Recognition of a DUF3168 protein by a nanobody

The surface covered by the binder took in parts of two helices, the loop after each, and a short stretch of strand. It belonged to a DUF3168 domain-containing protein from Lactobacillales, and it mixed nonpolar side chains with charged ones. The binder was a nanobody of 112 residues. All structures and binding effects described here were predicted by computation, and none was measured in a laboratory.

Target sequence: MIKPSITQELYDTIYFNLEKMCYTVYEKLPEEEVPYPFIVMGPIHKRHRNLKTAIGVICDVDIDVWGDSESRFSVDSIIDEIDSVTRINTDSWKFIKRINESDCQILHDNSTDHDLLHGVMSLVFESR

Starting nanobody: EVQLVESGGGLVQAGGSLRLSCVASGITLENRVLAWYRQPPGNERDWVATIRRDGANYADSVKGRFTVSRDNAKNTLYLQMNSLEPEDTATYYCWDFQEQIWGQGTLVTVSS

Residues are numbered sequentially along each chain, without an antibody numbering scheme. Each variant carried one mutation, made in the best design so far, which at first was the starting nanobody.

The first variant changed arginine 52 to tryptophan in the binder's CDR2 loop. The arginine had donated a hydrogen bond to the backbone of the target's Met21 and rested against Tyr23. Versus the starting design, the variant was predicted to be the weaker binder, and it was set aside. No reliable bound arrangement emerged for it. A rigid indole may have been unable to reach the backbone as the long, flexible arginine had.

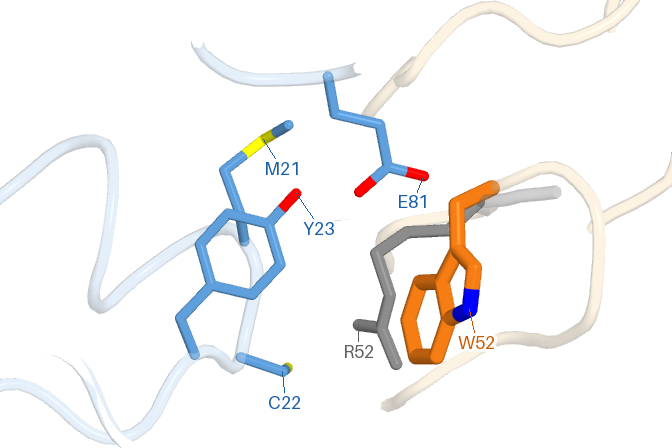
Arginine 52 to tryptophan, overlaid on the earlier design's pose near Met21, Cys22, Tyr23 and Glu81, with the old side chain gray, the new one orange and target residues blue. In every panel, a dashed line is a polar contact in that particular model; the discussion ignores those that don't recur across predictions.

In CDR3, glutamine 100 to lysine replaced a residue that hydrogen-bonded to the target's Asn17 and lay against Arg87 and Ile88. The mutation weakened the predicted interaction and was dropped. Its placement on the target was also uncertain, although a positive charge beside Arg87 would plausibly have been repelled.

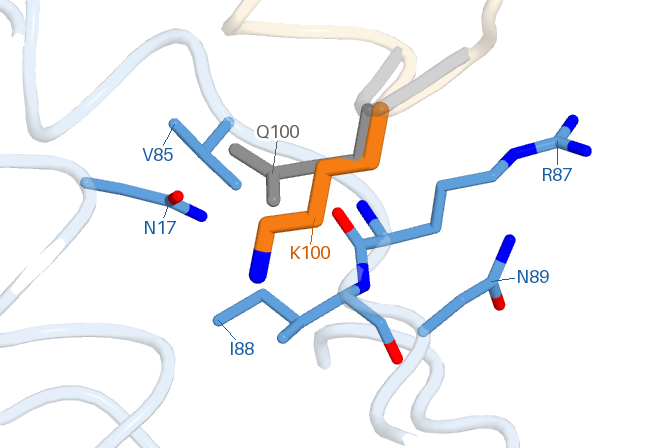
Glutamine 100 to lysine, overlaid on the earlier design's pose near the target's Asn17, Arg87, Ile88 and Asn89.

Next door, glutamate 99 to threonine altered the binder's partner in a salt bridge with the target's Arg87. The computed verdict on binding was unfavorable, and glutamate stayed. The model could not settle on a complex, but a short, neutral threonine had no means of replacing the charge pair, which was the likely cost.

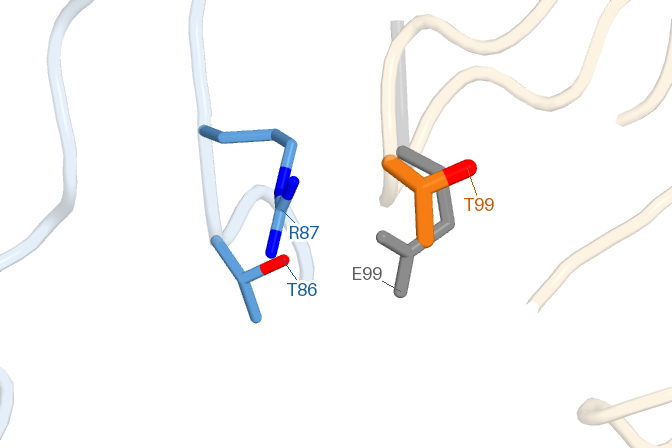
Glutamate 99 to threonine, with the target's Thr86 and Arg87.

Valine 33 to leucine lengthened a CDR1 side chain that sat against the target's Met21 and Glu81. Against the starting design, this variant was expected to bind more weakly, so it went no further. It too lacked a dependable docking position. The space may have been too tight for a longer residue.

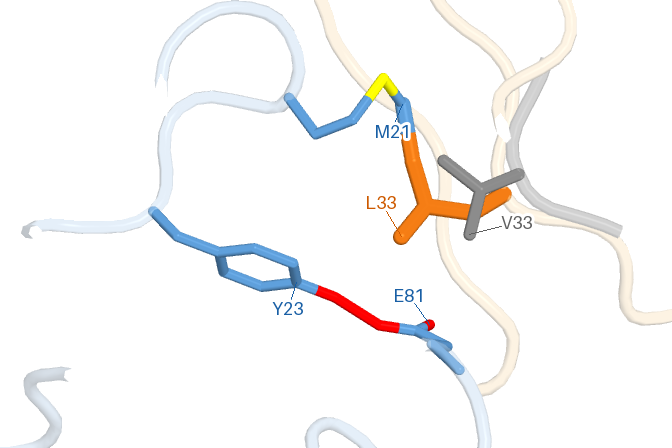
Valine 33 to leucine, with the target's Met21, Tyr23 and Glu81.

Asparagine 57 to serine shortened a CDR2 residue that touched the target's Cys22. This mutation strengthened the modelled interaction, and the variant became the best design so far. Serine still touched Cys22, while hydrogen bonds appeared from the binder's Asp54 to the target's Ser74 and from its Gln98 to Ser84. The benefit may have come from a small resettling of the binder, since the local contact did not explain it.

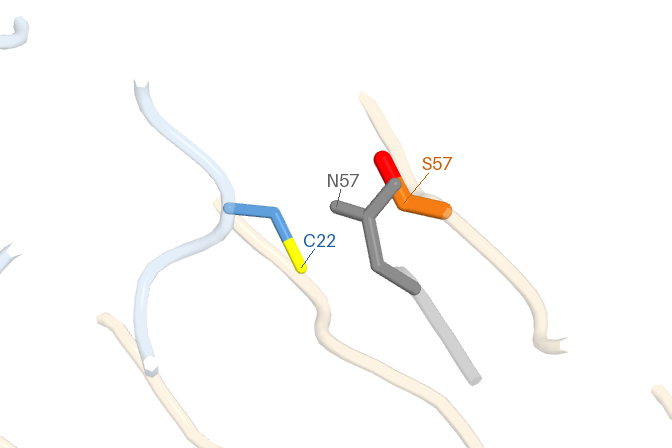
Asparagine 57 to serine, with the target's Cys22.

With Ser57 in place, phenylalanine 97 to leucine removed a CDR3 ring that lay among the target's Asn17, Leu18, Met21, Glu81 and Val85. The predicted effect on binding was unfavorable, and the ring was retained. Leucine reached Asn17, Met21 and Val85 but not Leu18 or Glu81, and the hydrogen bond from the binder's Gln98 to Ser84 disappeared. The smaller side chain probably filled this largely nonpolar patch less completely.

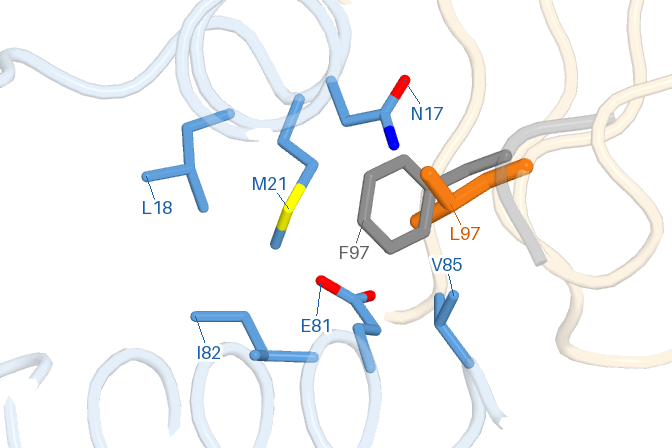
Phenylalanine 97 to leucine, with the target's Asn17, Leu18, Met21, Glu81, Ile82 and Val85.

Glutamine 100 to serine was tried on the same background, where the glutamine touched and hydrogen-bonded to the target's Asn17. Versus the best design so far, the variant was predicted to be the stronger binder, and it took over. Serine lay against the target's Arg87 and hydrogen-bonded to its backbone. Elsewhere the binder's Arg52 gained a salt bridge with Glu81, while its Asp54 let go of Phe73 and Ser74. A small, neutral hydroxyl seemed to suit the target's strand better than either glutamine or lysine.

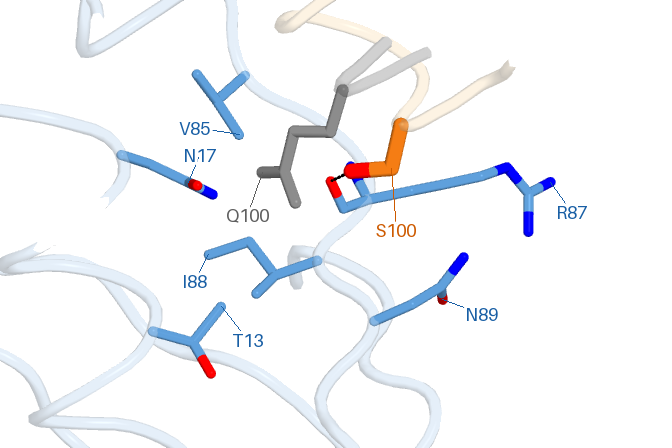
Glutamine 100 to serine, with the target's Thr13, Asn17, Arg87, Ile88 and Asn89.

Serine 57 to histidine then put a ring where the binder's serine had met the target's Cys22. The mutation greatly strengthened the computed interaction, and the design with His57 and Ser100 became the best so far. Histidine also rested on Cys22. Among other shifts, the binder's Ala35 came against Met21, Trp47 hydrogen-bonded to the backbone of Lys20, and Arg53 leaned on Glu81, although Thr50 no longer lay against Lys20. The flat imidazole may have covered the cysteine better and seated the neighboring residues more snugly.

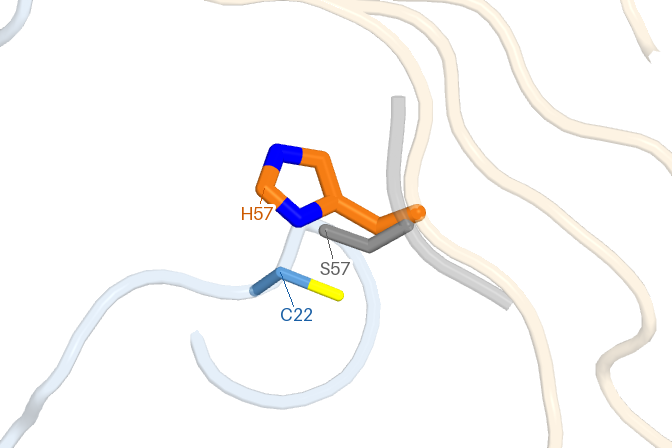
Serine 57 to histidine, with the target's Cys22.

Alanine 35 to glutamate altered the small binder residue that now touched the target's Met21. The predicted verdict was strongly unfavorable, and alanine was kept. Glutamate only grazed Lys20 and Met21, forming no salt bridge with the lysine, and the hydrogen bond from the binder's Trp47 to the Lys20 backbone was lost. A larger, charged group was probably hard to accommodate beside the nonpolar methionine.

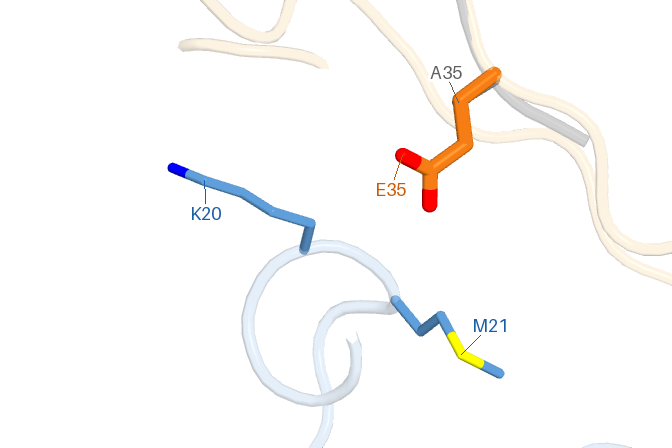
Alanine 35 to glutamate, with the target's Lys20 and Met21.

Arginine 32 to leucine changed a CDR1 residue that had no persistent contact with the target. Compared with the best design so far, the variant was predicted to be a much weaker binder and was discarded. Leucine made no lasting contact either, while the binder's Ala35 drew away from Met21 and its Arg52 shifted toward Met21 from Glu81. These changes did not explain so large a loss. The arginine may have supported the loop's shape or contributed charge from a distance.

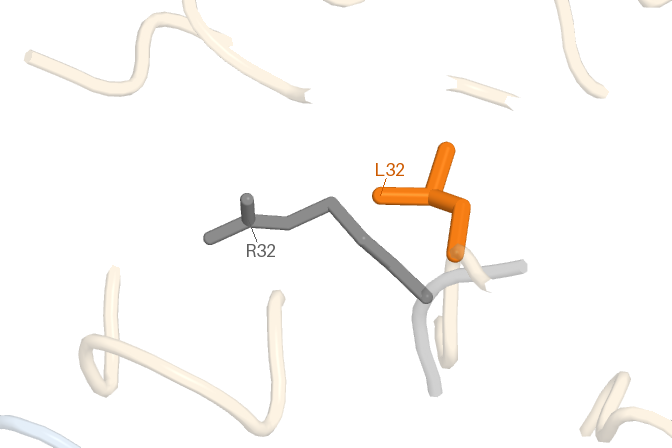
Arginine 32 to leucine, with no target residue near enough to be drawn.

Valine 33 to isoleucine added a carbon to the binder side chain lying against the target's Met21 and Glu81. It weakened the modelled interaction, and valine remained. Isoleucine kept both partners, but the binder's Ala35 lost Met21 and Trp47 lost its hydrogen bond to the Lys20 backbone. Together with the leucine result, this suggested that extra bulk here pushed neighboring residues off the target.

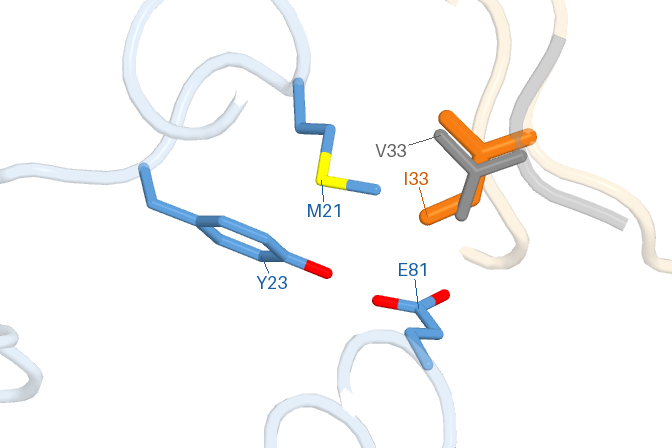
Valine 33 to isoleucine, with the target's Met21, Tyr23 and Glu81.

Phenylalanine 97 to valine shrank the binder residue that, in the best design so far, touched the target's Met21, Tyr23 and Val85. The computed effect on binding was strongly unfavorable, and the mutation was rejected. Valine reached only Met21, and the binder's Ala35 and Trp95 both lost touch with that residue. As with leucine, an underfilled nonpolar patch was the likely cause.

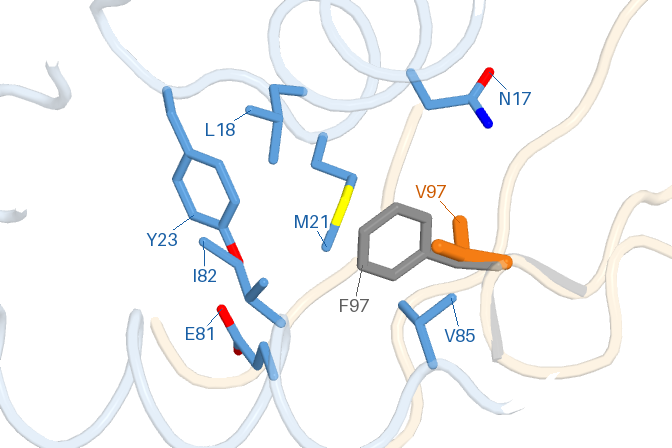
Phenylalanine 97 to valine, with the target's Leu18, Met21, Tyr23, Val85 and their neighbors.

Phenylalanine 97 to histidine offered a polar ring in place of the one touching the target's Met21, Tyr23 and Val85. Versus the best design so far, this variant was expected to bind far more weakly, and phenylalanine stayed. Histidine kept Met21 and Val85 and hydrogen-bonded to the backbone of Glu81 and Ile82, but it lost Tyr23. The binder's Gln98 and Ser100 also gave up hydrogen bonds to the backbone of Ser84 and Arg87, respectively. The new polar contacts apparently could not make up for a large hydrophobic face.

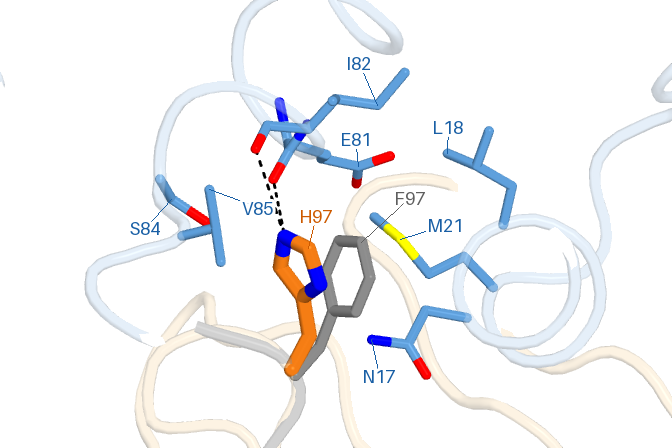
Phenylalanine 97 to histidine, with the target's Met21, Glu81, Ile82, Val85 and their neighbors.

Tryptophan 95 to leucine removed another CDR3 ring, which rested on the target's Asn17 and Met21. The mutation left the predicted interaction about the same, so the best design so far was unchanged. Leucine had no stable contact with the target, but the binder's Phe97 picked up Asn17 and Lys20, and Thr50 picked up Cys22. Either the tryptophan contributed little or these adjustments compensated for it.

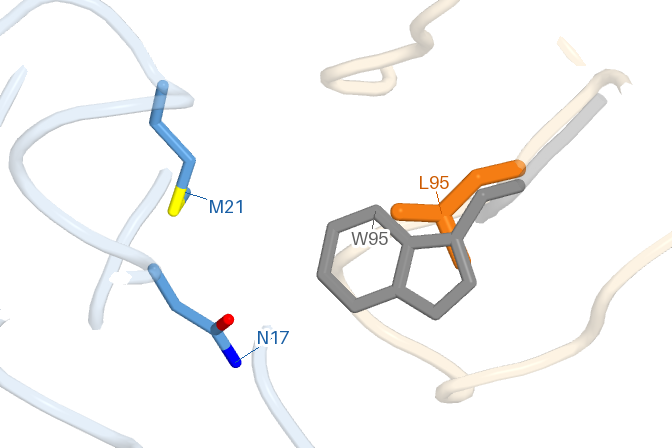
Tryptophan 95 to leucine, with the target's Asn17 and Met21.

Histidine 57 to asparagine restored the binder's original residue at the contact with the target's Cys22, now alongside Ser100. The predicted verdict was strongly unfavorable, and histidine was retained. Asparagine still touched Cys22, but the binder's Arg52 lost its hydrogen bond to the Met21 backbone, and the Ala35 and Arg53 contacts that had arrived with histidine vanished. This supported the idea that the ring helped seat its neighbors. Size alone was not the explanation, because the smaller serine had also outperformed asparagine.

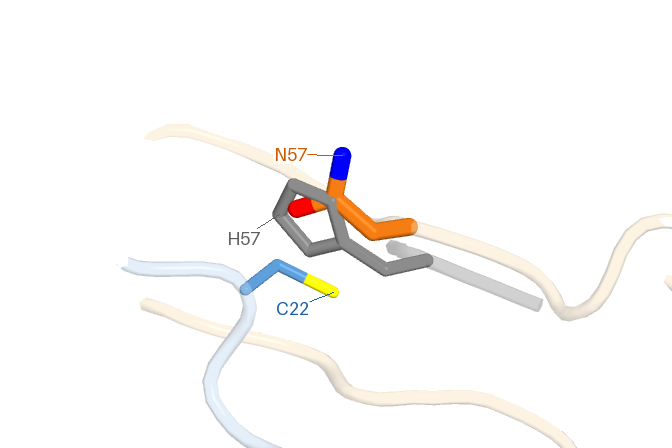
Histidine 57 to asparagine, with the target's Cys22.

Arginine 53 to leucine changed a CDR2 residue that lay along the target's Asp80 and Glu81, forming a salt bridge with the former and a hydrogen bond from its own backbone to the latter. Against the best design so far, the variant was predicted to be the weaker binder and was not adopted. Leucine touched Ser77 and Glu81 and kept the backbone hydrogen bond. The missing salt bridge on this acidic helix was the likely cost.

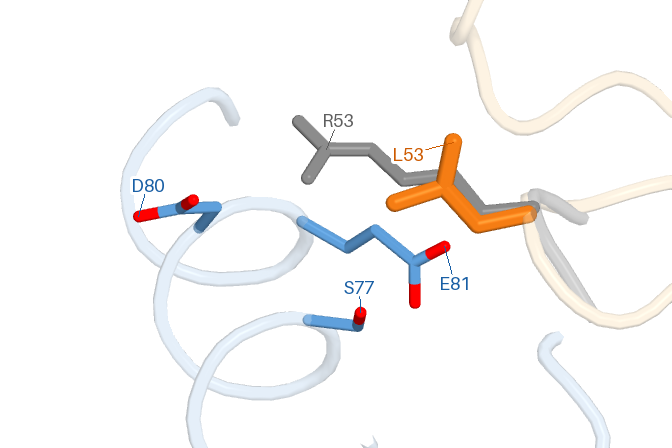
Arginine 53 to leucine, with the target's Ser77, Asp80 and Glu81.

The best design overall differed from the start by asparagine 57 to histidine, reached by way of serine, and glutamine 100 to serine. It was predicted to bind far better than the starting nanobody, and its interface was modelled with confidence.

Final nanobody: EVQLVESGGGLVQAGGSLRLSCVASGITLENRVLAWYRQPPGNERDWVATIRRDGAHYADSVKGRFTVSRDNAKNTLYLQMNSLEPEDTATYYCWDFQESIWGQGTLVTVSS

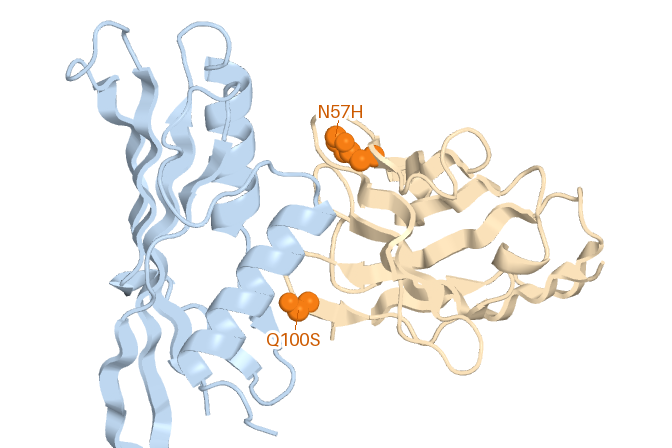
The whole final complex, with the target pale blue, the binder pale orange and the side chains that differ from the start as orange spheres.

The predictions favored a binder that closely enclosed the target's Met21. They called for a large hydrophobic ring at binder position 97, reaching Tyr23 and Val85, with compact nonpolar residues at 33 and 35. Histidine was the preferred residue at 57, against Cys22. Around this center they favored complementary charges, with the binder's Arg52 and Arg53 facing Glu81 and Asp80, and its Glu99 facing Arg87. A small hydroxyl at 100 suited the backbone of the target's strand. The binder's Trp47, Thr50 and Gln98 also hydrogen-bonded to the target's backbone, but were never varied.

The predictions disfavored extra bulk at binder position 33, glutamate at 35, a smaller or polar residue at 97, lysine at 100, and removal of any charge that formed a salt bridge. Visible contact was an imperfect guide to importance: the binder's Trp95 touched the target yet could give way to leucine, whereas its Arg32 made no lasting contact and was best left alone.